# Designing a minibinder for UPF0311 protein SacglDRAFT_03164

Target, from Actinomycetota (possibly a single domain): MELPGLELERIARVHVELGDVLSVGPTAGGVRRVVPIVGGRVDGDRLHGEILPGGADWQLVHDDGSTTIDTRYIARTDDGAVVYLATSGVRHGPDAVIRRVAAGETVDPREYYFRLGVRIESGDERYAWLSRTVFVATAARLADAVVYDLYALA

Starting binder, 90 residues: GKDKKLLSAYMLEFADYLKEEFKKAIKKGKKLTGAVMRKIAEKAVRAFAKIVKKALKAKGEDISEDIIVAHLRRYKGDISDFLYHQLKRE

Predicted starting complex, target first:
Amino acid sequence: MELPGLELERIARVHVELGDVLSVGPTAGGVRRVVPIVGGRVDGDRLHGEILPGGADWQLVHDDGSTTIDTRYIARTDDGAVVYLATSGVRHGPDAVIRRVAAGETVDPREYYFRLGVRIESGDERYAWLSRTVFVATAARLADAVVYDLYALA
Amino acid sequence: GKDKKLLSAYMLEFADYLKEEFKKAIKKGKKLTGAVMRKIAEKAVRAFAKIVKKALKAKGEDISEDIIVAHLRRYKGDISDFLYHQLKRE
Repeated sequence: MELPGLELERIARVHVELGDVLSVGPTAGGVRRVVPIVGGRVDGDRLHGEILPGGADWQLVHDDGSTTIDTRYIARTDDGAVVYLATSGVRHGPDAVIRRVAAGETVDPREYYFRLGVRIESGDERYAWLSRTVFVATAARLADAVVYDLYALA
Repeated sequence: GKDKKLLSAYMLEFADYLKEEFKKAIKKGKKLTGAVMRKIAEKAVRAFAKIVKKALKAKGEDISEDIIVAHLRRYKGDISDFLYHQLKRE
């Protein structure tokens, strides 16, 4: 039995504006960090709009220094649909590189690993296809934002 | 702007400064709980801001201490969380 091959279609560039980190601190499961989302844009031919404030990334930093990403937020498309976005993933790299990222330096995203699974939903029939699609992303952490390229698994 | 670029040059030095403050606390027998780390990091922000202000003024740059504090404070959480794991492995 042959399964379909993996094919990716680039859908959008997403720019997520971040507020200041709210660190819960060390817990039994790792260091819990909450990063508010304060705005941003989704820019793509089939999906474009404004990210609304009110979401957050509920990060967990593990003993090995890797970070689990767990984000939920809302966008409004330029043609008026409300879109739910949830991301899950991992960020890690050598300590010397992650130290520079933590200090607010712009680091070439090829120097570390930052990858997301993305779930997108809308009740608007123009965007119902989002709920039936698996998405992935490659990402970069900037000083005050995360930017990522969103791909549909075709 | 120009202020952010000038201040960015001190951020790895701030990370080193804060690491030493965490190491001092560990040597005194303190556990690095979230509360302890927040207290140490805020003290470090204020102390290091004065160092940066003096260094910048010596180079002909007069940036207010409040601006320096705000910049350091933006990153103190990220730096503290990184240092916690680095020190735990050491």

The site combined a helical stretch of the target (D95 to A103), strand residues including S23, P26, V31, R33 and V61, and loops bearing the acidic D63 and D144. The binder met it mainly through helix 3, with helices 1 and 2 contributing. All structures and outcomes here were computed, and none was checked by experiment.

Each step made its swaps on the running best, initially the starting binder, and was compared with it. Swaps always name binder residues.

## 1. L12I and F82E

In this variant, the binder's predicted hold on the target was weaker. L12 in helix 1 had rested against the target's R99 and R100, and F82 in helix 3 against D95, I98 and R99. The variant could not be placed reliably. Putting a charge where a ring had covered the target's I98 may have been costly, though L12I could also have contributed.

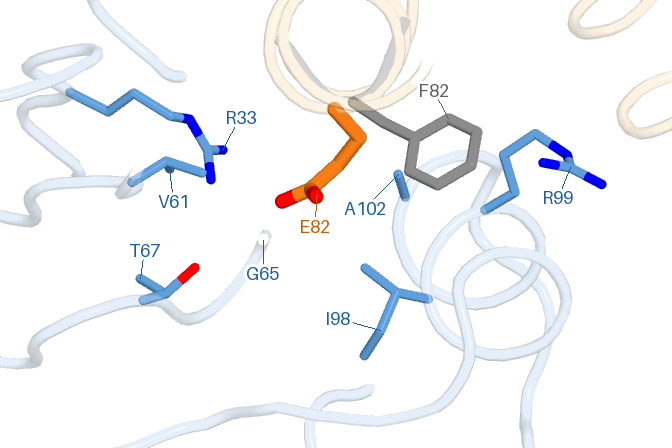
F82E near target R33, V61, I98 and R99, with the old side chain gray, the new one orange and target residues blue. Only one of the repeated predictions is pictured each time, with dashes for its possible hydrogen bonds; the discussion ignores those that don't recur across predictions.

## 2. L32E and D78S

The computed call on this pair was worse. Loop residue L32 had only grazed the target's P26, whereas D78 in helix 3 had formed salt bridges with the target's R33 and R141. No dependable binding geometry emerged to show whether removing one negative charge or adding the other mattered more.

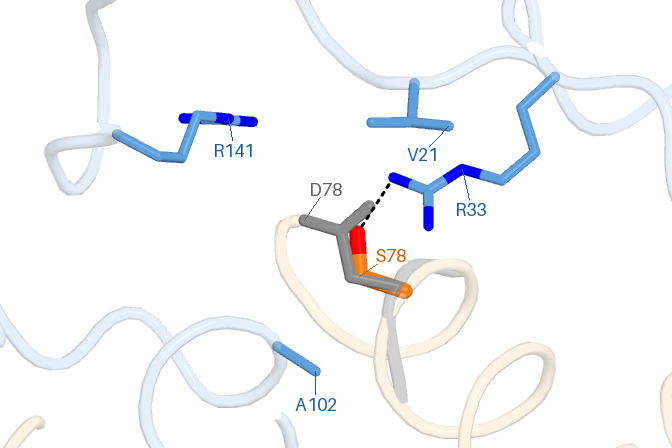
D78S beside target V21, R33, A102 and R141.

## 3. D16N, R74V and K88R

These swaps greatly weakened predicted affinity. The original residues had formed salt bridges with the target's R99, D144 and D63, respectively. Asparagine and valine cannot keep such ion pairs, which may explain the loss, although the variant's placement was too uncertain to tell.

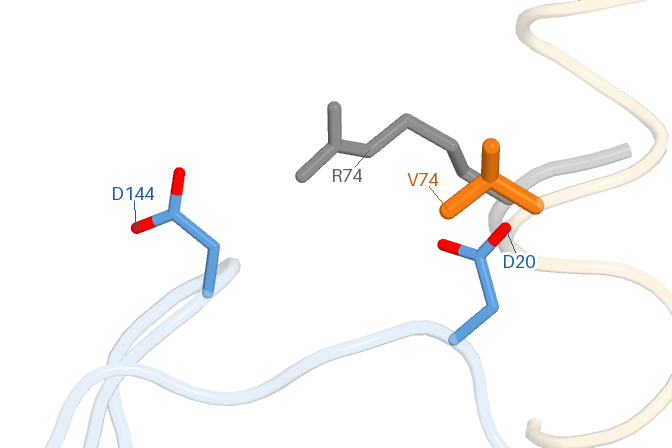
R74V beside target D20 and D144.

## 4. L32S and Y75E

With these swaps, the modelled hold was much weaker, and the complex was poorly defined. L32 had been peripheral, but Y75 in helix 3 had lain across the target's A103, G104 and A143. Such small, uncharged residues offer a surface for a ring and little to compensate a carboxylate, so glutamate was plausibly a poor match.

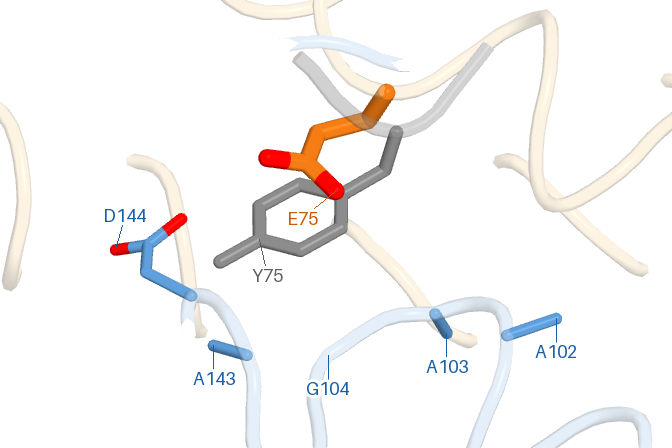
Y75E beside target A103, G104 and A143.

## 5. F82Y and Y84H

The prediction here was far worse, with no trustworthy arrangement of the chains. F82 had covered the target's I98, and Y84, also in helix 3, its P26 and V31. Both replacements kept a ring but added polarity, which these nonpolar patches may not have tolerated.

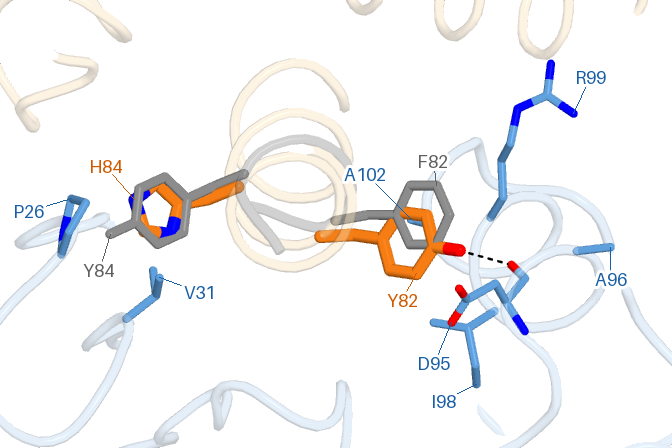
F82Y and Y84H beside target P26, V31, I98 and R99.

## 6. F82A, Y84M and Q86Y

This set sharply reduced expected affinity and left the binder's position unresolved. It removed the rings that had met the target's I98, P26 and V31, and added one at position 86, where glutamine had just reached the target's D95. Lost nonpolar contact was a likely cause, but no swap was isolated.

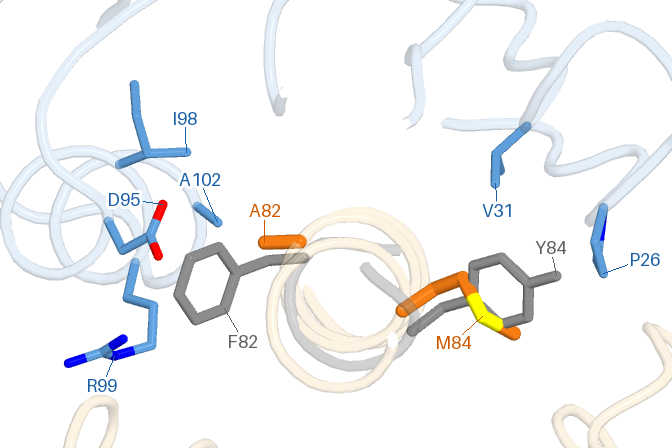
F82A and Y84M beside target P26, V31, I98 and R99.

## 7. A15L, D16R and Q86R

The variant's predicted grip was much weaker. A15 had brushed the target's R99, D16 had paired with it, and Q86 had skirted the target's D95. The new contacts could not be established, but extra positive charge near R99 may have replaced attraction with repulsion.

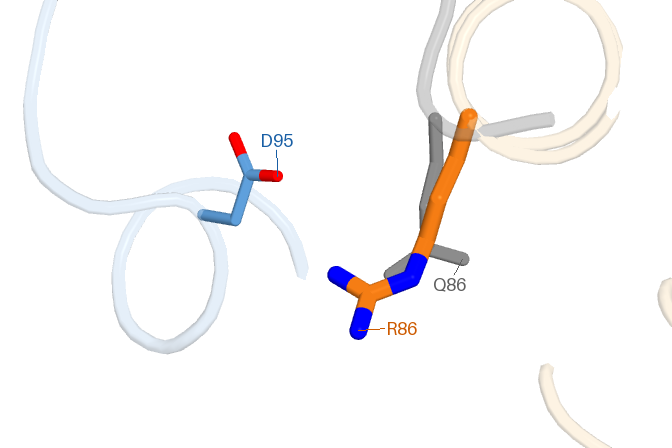
Q86R beside target D95, with the variant laid onto the earlier design's pose.

## 8. K4N, F82Y and R89E

The computed verdict was worse. R89 in helix 3 had hydrogen-bonded to the target's D63 backbone and paired with D95, while E89 made no lasting contact, consistent with an acid being unsuited to that acidic neighborhood. Y82 still met the target's I98 and reached A102, but left D95 and R99. N4 lost the faint contact K4 had made with the target's D144.

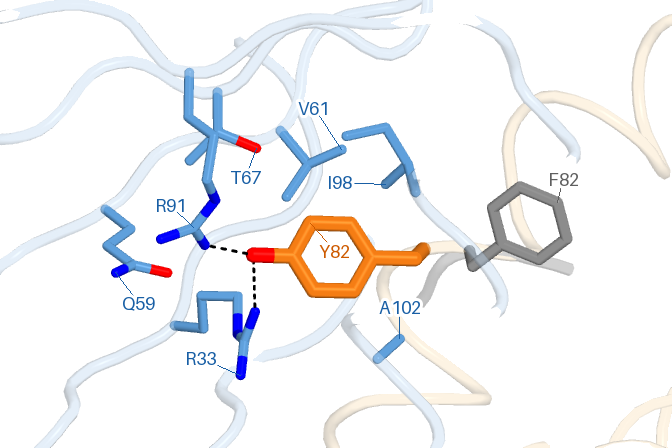
F82Y among target R33, V61, I98 and A102.

## 9. H85V and Q86E

These helix 3 swaps greatly improved predicted affinity, and the variant became the running best. H85 had touched the target's V31 and V61 to D63, hydrogen-bonding to the backbone of V61 and H62. V85 gave up those bonds and simply sat against V61 and D63. E86 gained a salt bridge with the target's R99, despite lying close to the like-charged D95.

The binder's R89 also settled against the target's D63 and D64, while its D78 lost the pairing with R141. A compact nonpolar residue and a new ion pair could both have helped, but their effects were not separated.

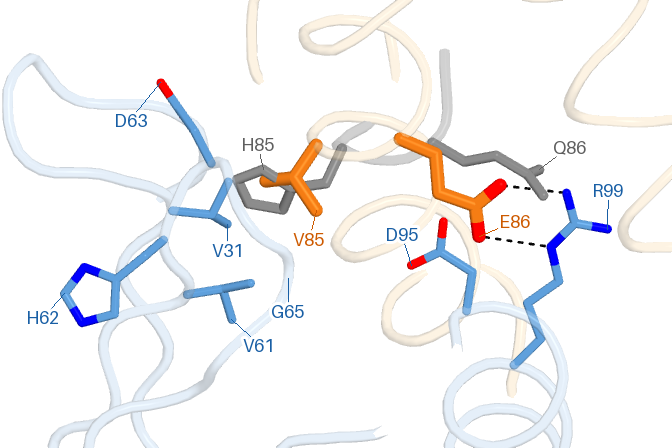
H85V and Q86E beside target V61, H62, D63, D95 and R99.

## 10. R38L, I79V and D81V

In this variant, the modelled hold was weaker. D81 in helix 3 had hydrogen-bonded to the target's S23 and formed a salt bridge with R33. V81 touched V31, R33 and V61 but could make neither polar interaction, the likeliest source of the loss. V79 kept the contacts of I79 with the target's A102 and A103, and L38 gave up only a marginal one with S23.

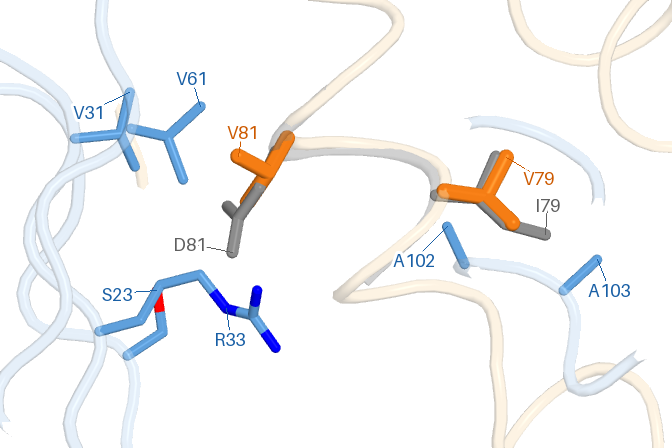
D81V and I79V beside target S23, R33, A102 and A103.

## 11. G34A, G77N and D78S

The predicted call was better, and these swaps were carried forward. S78 traded the aspartate's salt bridge with the target's R33 for hydrogen bonds to R33 and the backbone of A102. A34 in helix 2 lightly touched the target's V24 to P26, and N77 just reached S23. The binder's R74 gained a salt bridge with the target's D20, and its F82 met R33.

Replacing glycines may also have steadied the helices. D78S had been part of the loss in step 2, so its value may depend on the surrounding sequence, or L32E may have caused that loss.

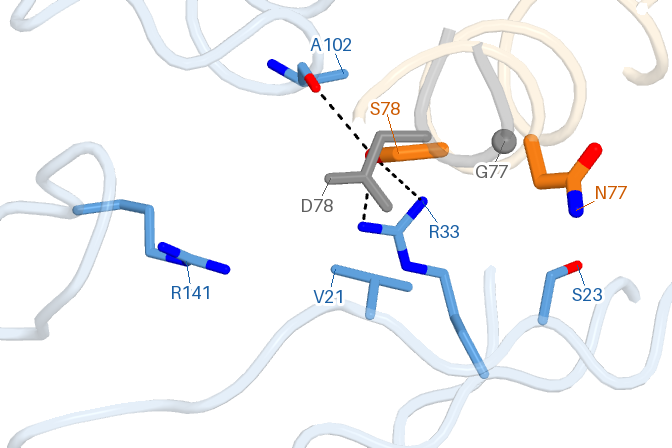
D78S and G77N beside target V21, S23, R33 and A102.

## 12. K19E, R38D and L72Q

These swaps left predicted affinity about as it was, and were not kept. K19E in helix 1 turned a like-charge encounter with the target's R99 into a salt bridge, while R38D lost a hydrogen bond to the target's S23 backbone. Gain and loss may have cancelled. Position 72 had no persistent target contact with either residue.

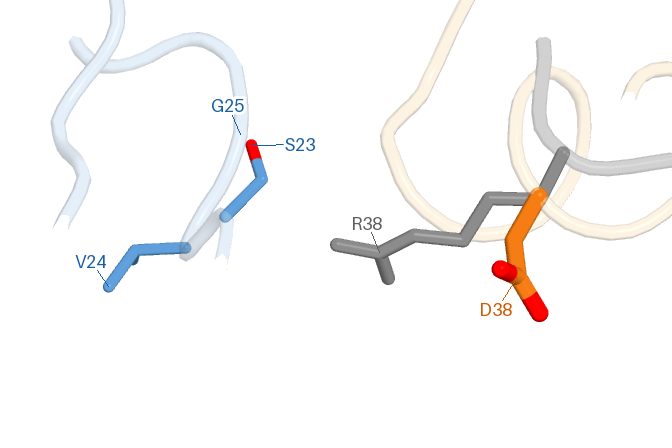
R38D beside target S23, V24 and G25.

## 13. D3N, A15V and L72Q

The expected hold was essentially unchanged, so the running best stayed. V15 leaned on the target's R99 more fully than alanine had, but the binder's L83 lost contact with that arginine, and its S78 lost the bond to A102. Positions 3 and 72 remained off the interface.

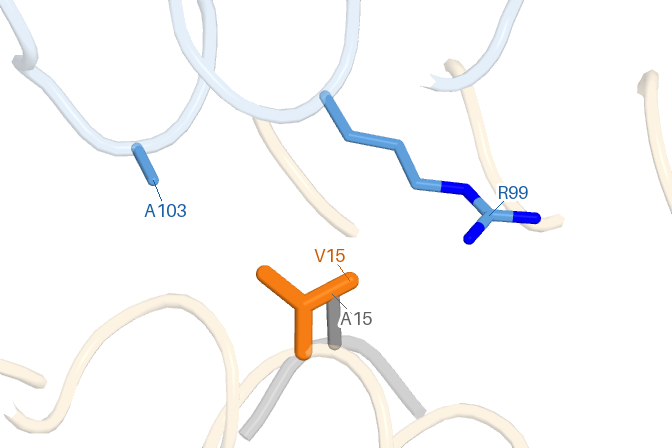
A15V beside target R99 and A103.

## 14. G1S and A15V

The computed comparison showed no real difference, and the pair was dropped. Residue 1 stayed clear of the target. V15 again met the target's R99, while the binder's D16 and L83 lost their contacts with it, suggesting that valine merely displaced other partners.

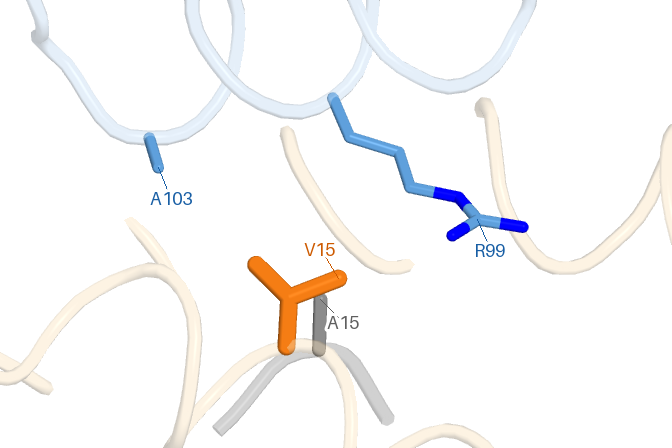
A15V next to target R99 and A103.

## 15. M37L and F82N

This pair weakened predicted affinity. L37 in helix 2 preserved the methionine's contact with the target's P26. F82 had by now nestled among the target's R33, V61, I98 and A102, whereas N82 made only a hydrogen bond to R33. That bond was probably poor compensation for uncovering a largely nonpolar patch.

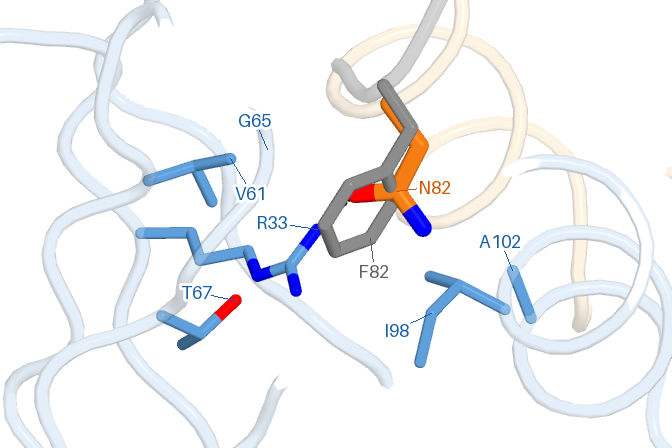
F82N among target R33, V61, I98 and A102.

## 16. A15V and L72Q

The modelled grip stayed about the same, and neither swap was retained. Q72, like L72, had no regular target partner. V15 once more gained contact with the target's R99 as the binder's D16 and L83 lost theirs, with no apparent net benefit.

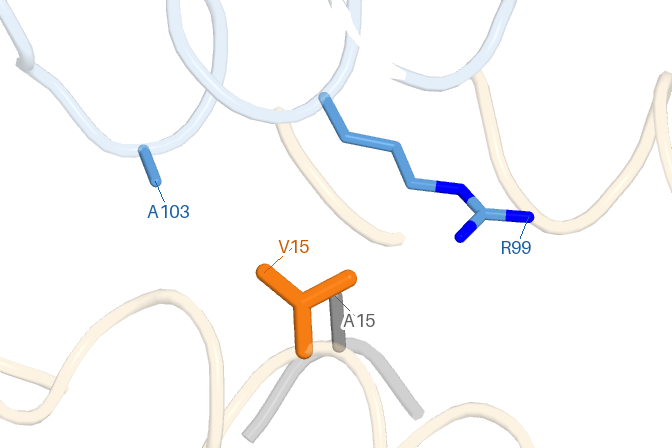
A15V alongside target R99 and A103.

## 17. L32A, R74M and K88R

The prediction was far worse. R74 had formed salt bridges with the target's D20 and D144, but neutral M74 only grazed D20. R88 kept the lysine's ion pair with the target's D63, and A32 lost a faint contact with P26. Removing the charge at 74 was the most evident cause, in line with step 3, although both steps included K88R and every variant that replaced L32 also fared worse.

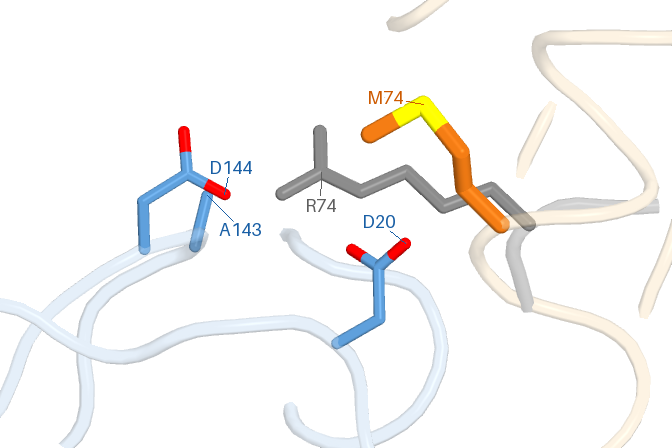
R74M beside target D20, A143 and D144.

## The final design

The overall best came from step 11 and carried G34A, G77N, D78S, H85V and Q86E. It was predicted to bind far better than the start, with a confidently modelled interface.

Final binder: GKDKKLLSAYMLEFADYLKEEFKKAIKKGKKLTAAVMRKIAEKAVRAFAKIVKKALKAKGEDISEDIIVAHLRRYKNSISDFLYVELKRE

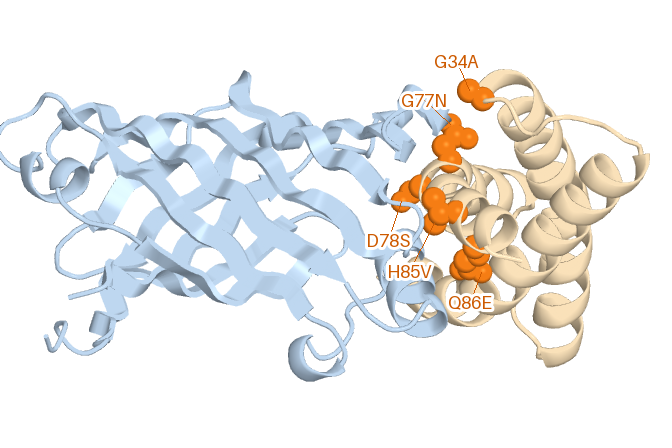
The final complex, with the target pale blue, the binder pale orange and side chains that differ from the start as orange spheres.

## What the target wants from a binder

Since swaps always came in groups, these preferences are inferences. The predictions favored a helix 3 that covered the target's nonpolar patches: F82 against V61, I98 and A102, Y75 over A103 and G104, Y84 on P26 and V31, and a compact V85 by V61.

Around that core, they favored complementary charges: binder R74 toward the target's D20 and D144, K88 and R89 toward D63 and D95, D81 toward R33, and D16 and E86 toward R99. A small hydrogen-bonding serine suited position 78 in the final context.

The predictions argued against replacing F82, even with tyrosine, removing the rings at 75 or 84, neutralizing 74 or 81, reversing the charge at 16 or 89, and perhaps disturbing L32. Valine at 15 and swaps away from the interface at 1, 3 and 72 brought no predicted gain.